# Fitting a helical minibinder to ribosomal protein L25

The surface covered by this binder is a stretch of β-sheet, bordered by loops and a short helix, on 50S ribosomal protein L25 from Buchnera aphidicola. The binder, 66 residues long, lays two helices across it.

Target sequence: MFVIHAEKRLQCGTNYSKRLRRVKNRIPIIVYGFKKSHICLSLDHDTIFNIYKKPKFHSNTITLVVSNEKYLVFLKSIQMHSFKLKILHIDFLYKP

Starting binder: DEEEERIEAGMQFLQRFNEFIFPIQQEFQKLVKKYGGSPKVARKFNRAIYRLQEEAFRIAQRIANA

The predicted pose of the binder on its target:
């Protein structure tokens, strides 16, 4: 089981996501369910890059920890850079 | 409750879809790196994968909202 520390993002827009990746080396992520509510978080890039290929990361429940709150999620999609070894964005789904 | 059962069915569909889509994504990334694929080819493959993932999500939503 993966326990991953995340941080809340104040803004979810494209421009702020580009700054997060470039300046802070963090991955912008969103978490949502089948309804349209969502939260915007960020993850440390190098931490995720070391684990994202593991089968457990793809198939198992992941615990996101945000300021002592825990969210149970599973991976929906990972968006990768076309030619650099870099993760651009991650979508997670809430587990009920 | 019927709603909870539909939501769980949608989630199970996505979990089963993930079991094969993510290995495919990773294997293609290895092949492109190993055989020197162009950035254009890599972008086209990435777009195809994301499209499949979005379609799978839409199917899961329909199952959950049926």

All structures and outcomes here are computed predictions, with no experimental check. Each round tests a binder mutation against the template, meaning the best design so far.

## Along the target's strand and its flanks

Binder F22, in helix 1, rests on target H58, L75 and S77. Is F22L worth pursuing for binding? No, it is predicted to bind worse. No reliable pose emerges, but leucine probably covers less of this patch than the aromatic ring does.

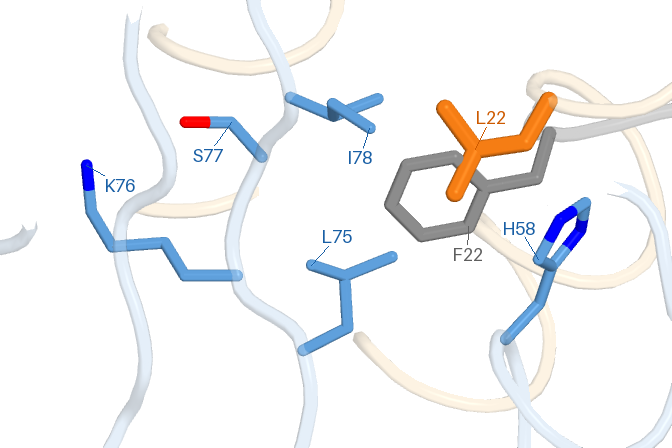
F22L, with the old side chain gray, the new one orange, and target H58, L75, K76, S77 and I78 blue. The close-ups each come from a single predicted structure, whose polar contacts are dashed; the text counts only contacts that most of the models share.

In helix 2, binder R43 only grazes target S82. Can R43M be regarded as beneficial? No, it is modelled as detrimental. Methionine grazes the same serine, while binder Q61 loses its hydrogen bond to the target F34 backbone. The local contacts do not explain this.

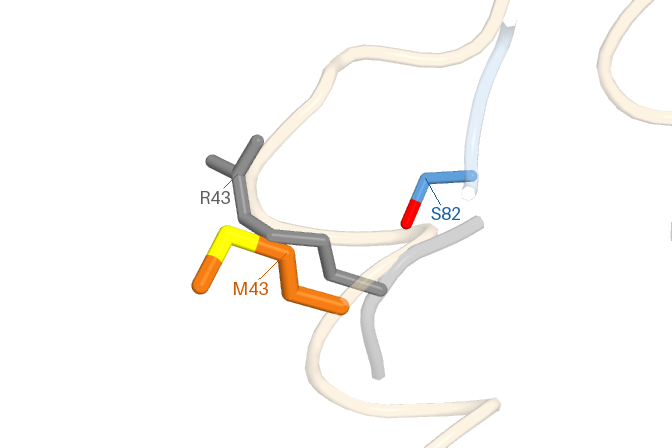
R43M beside target S82.

Binder E19, in helix 1, has no lasting contact with the target. Does the binder attach better after E19V? No, predicted attachment is about as before. Valine brushes target S59 and binder N18 gains a hydrogen bond to the target H58 backbone, to no evident benefit.

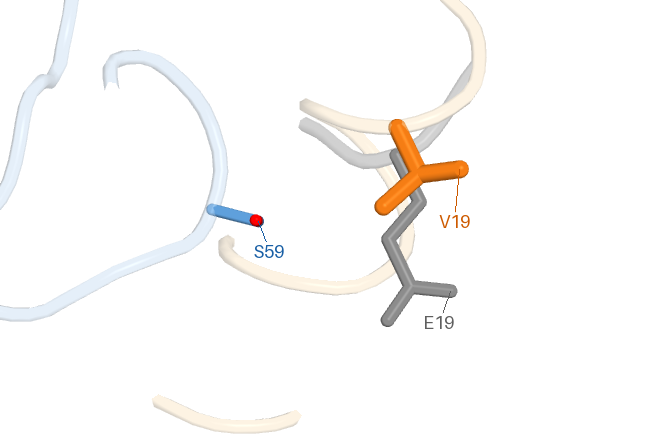
E19V beside target S59.

Further along helix 1, binder Q25 hydrogen-bonds to the backbone of target I78, in a strand. Is Q25R likely to make the binder stickier? No, it is expected to be far less sticky. The binder cannot be placed with confidence; arginine may be too long to reproduce the bond.

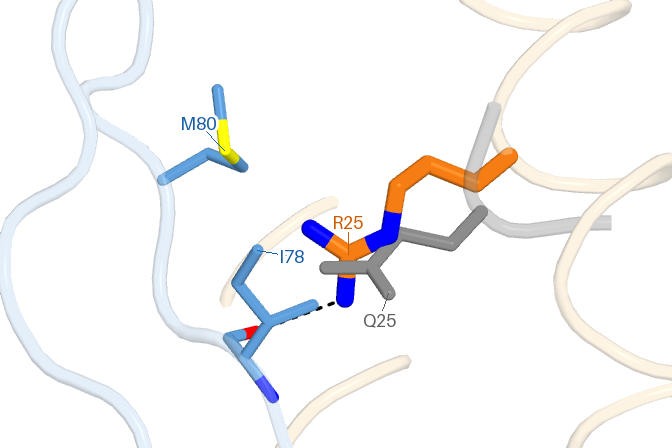
Q25R near target I78 and M80.

From helix 2, binder Y50 leans on target Q79 and hydrogen-bonds to the target M80 backbone. Is Y50E worth pursuing? No, predicted binding is worse. Glutamate keeps the packing but loses the bond, perhaps because it lacks tyrosine's reach and hydroxyl donor. Contacts with target Y32 and F34 are also lost, and new ones with target K95 and S82 do not compensate.

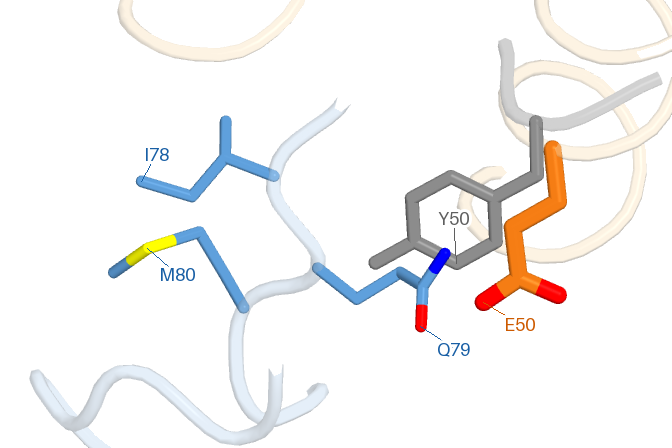
Y50E beside target I78, Q79 and M80.

Binder A42, in helix 2, sits against target S82 in a loop. Does A42E benefit engagement? No, the computed effect is detrimental. Glutamate hydrogen-bonds to that serine's backbone and side chain and reaches target F83, but binder Y50 and Q61 lose their bonds to the target backbone. The larger residue may nudge the helix out of place.

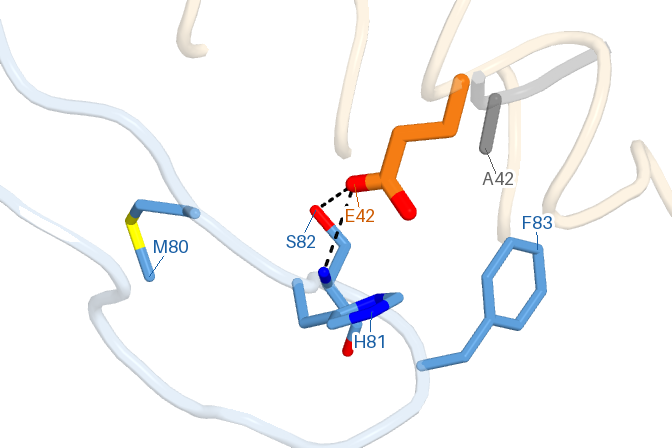
A42E with target M80, H81, S82 and F83.

Binder Q15, in helix 1, lies against target F74. Does Q15V help the binder attach? No, modelled attachment stays about the same. Valine meets the same ring, suggesting that this contact does not need an amide.

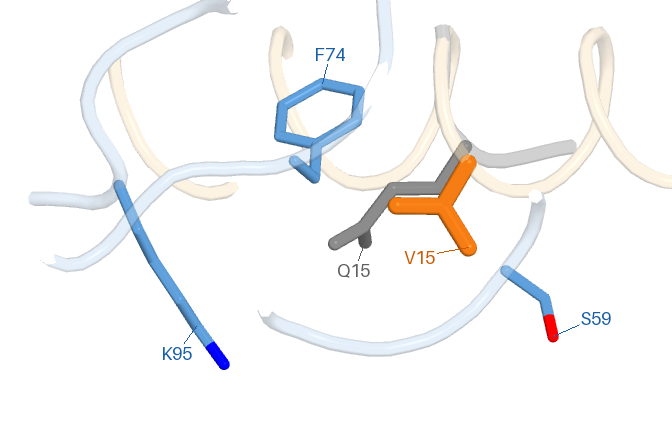
Q15V near target S59, F74 and K95.

Q25G removes the binder side chain that bonds to the target I78 backbone. Is the binder likely to be stickier? No, it is predicted to be much less sticky, with no dependable pose. Glycine cannot supply that bond and may also loosen the helix. The starting design is still the template.

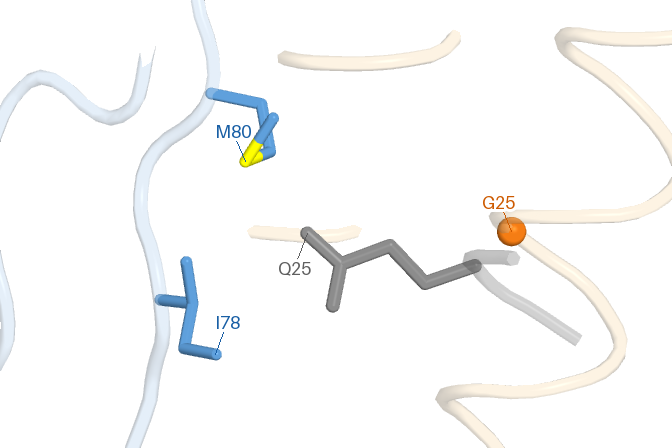
Q25G near target I78 and M80.

## Around the rim of the sheet

Binder Q26, in helix 1, touches target K53 and H58, hydrogen-bonding to the histidine. Is Q26M worth pursuing? Yes, it is predicted to bind better. Methionine gives up the bond, keeps both neighbours and adds target Y52. Its flexible, nonpolar chain probably suits the aromatic rings and the lysine's hydrocarbon stem. Q26M joins the template.

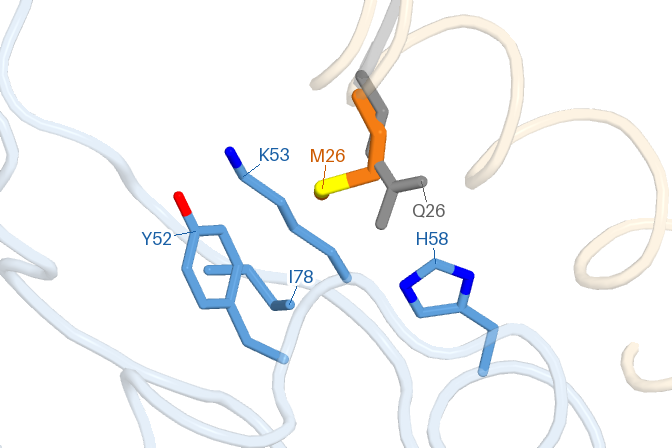
Q26M among target Y52, K53, H58 and I78.

A42H puts a ring where the binder's alanine meets target S82. Can this be counted as beneficial? No, it is predicted to be detrimental. Histidine keeps the contact and bonds to the serine's backbone. As with glutamate, an added hydrogen bond does not pay off, which suggests that a small residue fits best.

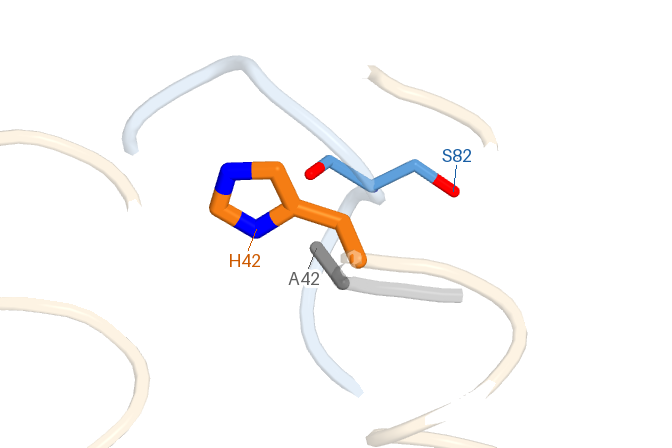
A42H beside target S82.

Binder M11, in helix 1, nestles among target F34, F74 and P96. Does the binder attach better after M11Q? No, it is modelled to attach far less well. Glutamine retains only target F74. Although similar in length to methionine, it is probably too polar for this hydrophobic cluster.

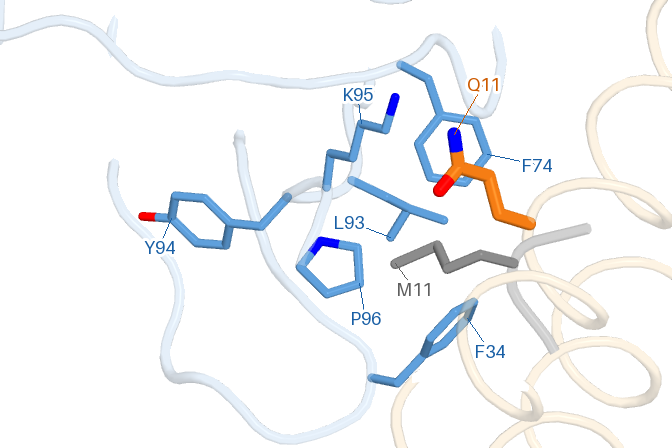
M11Q with target residues including F34, F74 and P96.

Binder A60 meets target F34 from helix 2. Is A60E likely to add stickiness? No, a large loss is predicted. There is no trustworthy pose to inspect, but a bulkier, charged group plausibly fits badly against the ring.

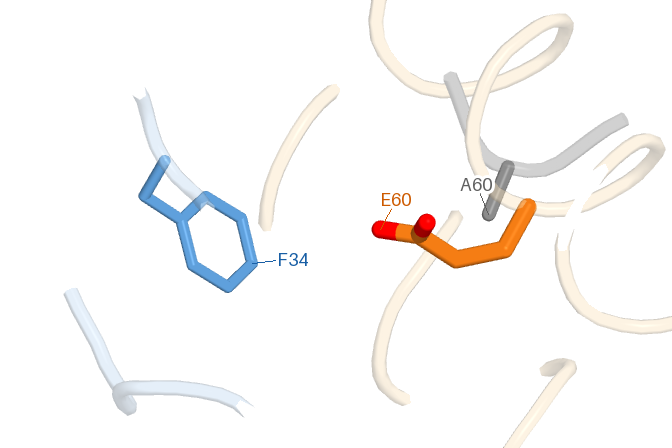
A60E beside target F34.

## Across the middle of the interface

Binder E54, in helix 2, forms a salt bridge with target K76 while lying near the like-charged target D91. Is E54L worth pursuing? No, computed binding is far worse, and the pose becomes uncertain. Losing the bridge probably costs more than any relief from repulsion returns.

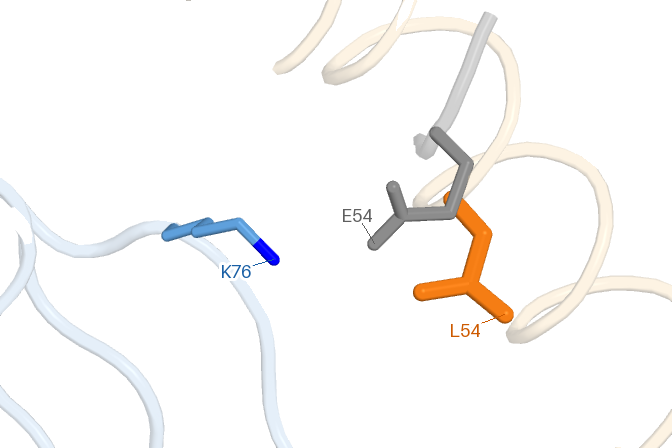
E54L beside target K76.

The next round, E54P, replaces the same partner of target K76 with proline. Is that beneficial for engagement? No, it is modelled as highly detrimental, again without a settled pose. Both substitutions remove the negative charge, and proline may additionally distort the helix.

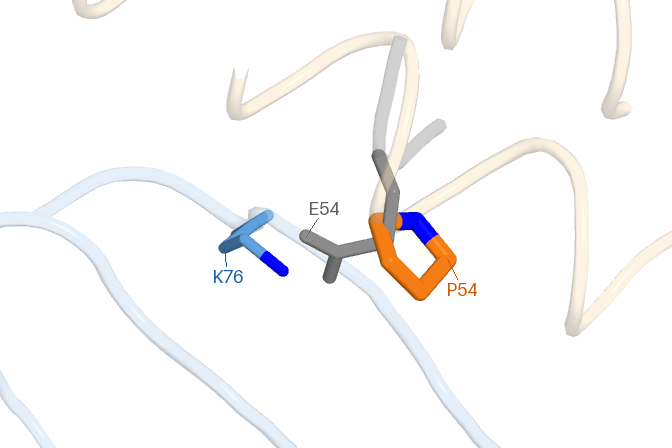
E54P beside target K76.

Binder P23, within helix 1, makes only glancing contact with target H58. Does P23V improve attachment? No, the binder is expected to attach far less well, and its placement is unclear. So slight a contact cannot explain the loss; proline might shape the helix in a way that positions its neighbours.

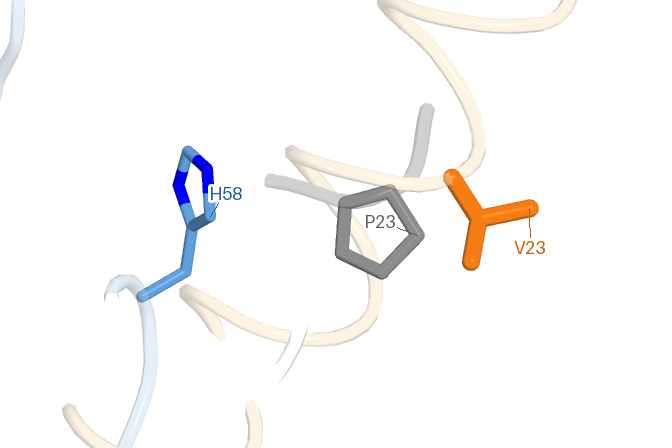
P23V beside target H58.

Q25E swaps the binder amide that bonds to the target I78 backbone for a similarly shaped carboxylate. Is the binder likely to be stickier? No, it is predicted to be far less so. Glutamate only skims that isoleucine. Binder F22 shifts from target L75 and S77 toward target K53, and binder M26 loses target H58. The position probably needs a hydrogen bond donor of glutamine's length, which a carboxylate cannot provide.

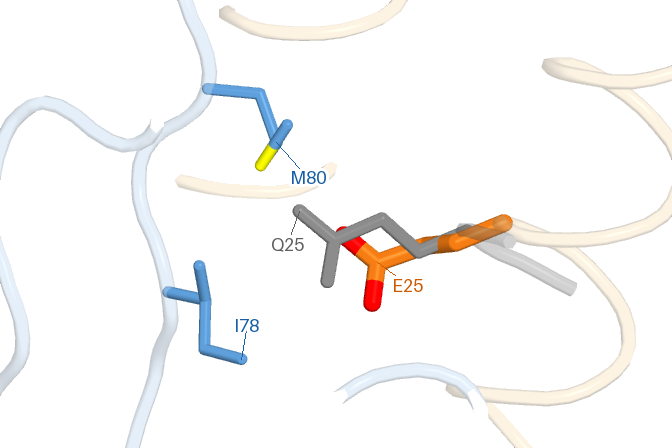
Q25E near target I78 and M80.

## Helix 1, from its tip to the target's strand

Near the binder's N-terminus, E3 forms a salt bridge with target K35. Is E3K worth pursuing? Yes, predicted binding is better. Lysine makes no stable target contact. Elsewhere, binder Q15, K33 and F57 gain contacts with target S59, L85 and G33, respectively, and binder E54 is no longer close to target D91. Binder I7 loses target F34, and binder M26 loses target H58. The binder may settle differently without the bridge, though the cause is uncertain. E3K joins the template.

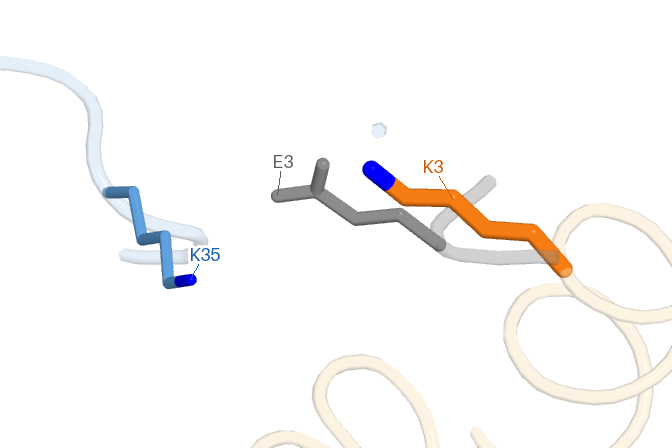
E3K near target K35.

On this template, binder Q25 still bonds to the target I78 backbone. Can Q25R be regarded as beneficial here? No, it is again predicted to be strongly detrimental, with no convincing pose. Arginine can donate hydrogen bonds, so its length or charge is the likelier obstacle.

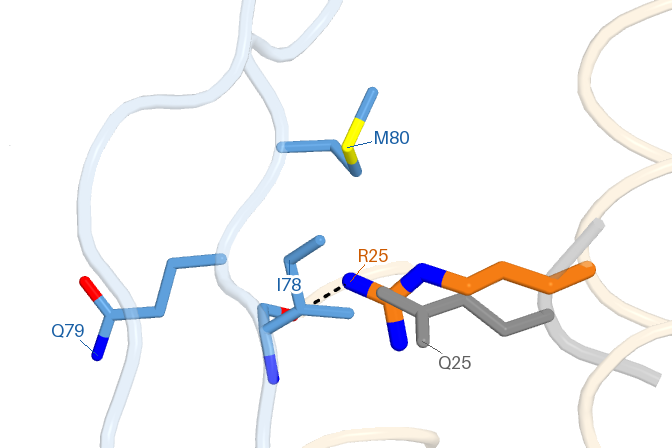
Q25R near target I78, Q79 and M80.

## The whole interface

The best design carries Q26M and E3K. It has a confidently modelled interface and is predicted to bind far better than the starting design.

Its sequence: DEKEERIEAGMQFLQRFNEFIFPIQMEFQKLVKKYGGSPKVARKFNRAIYRLQEEAFRIAQRIANA

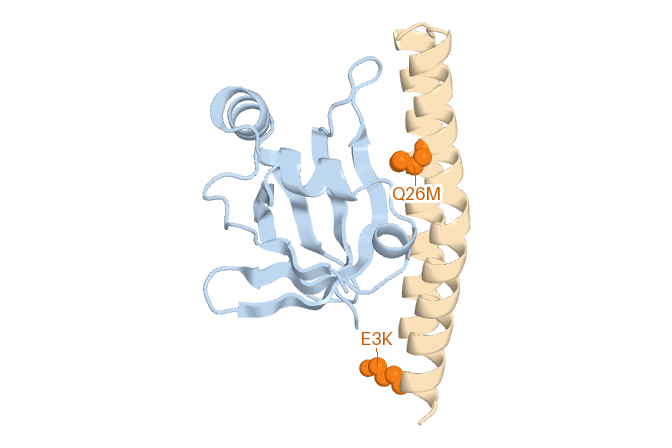
The final complex, with the target pale blue, the binder pale orange, and the E3K and Q26M side chains as orange spheres.

The predictions favor a binder that hydrogen-bonds to the target's backbone, using glutamine at binder position 25 for target I78 and tyrosine at 50 for target M80. They also favor glutamate at 54, opposite target K76. Nonpolar side chains complete the interface: methionine at 11 among target F34, F74 and P96, phenylalanine at 22 over target H58, L75 and S77, and methionine at 26 against target Y52 and K53.

Binder positions 15 and 19 tolerate valine, while lysine at 3, proline at 23 and arginine at 43 are preferred over the alternatives tried despite little direct contact. The predictions argue against enlarging the alanines at 42 and 60, putting a polar residue at 11, removing the charge at 54, or replacing the glutamine at 25, even with a side chain of nearly the same shape.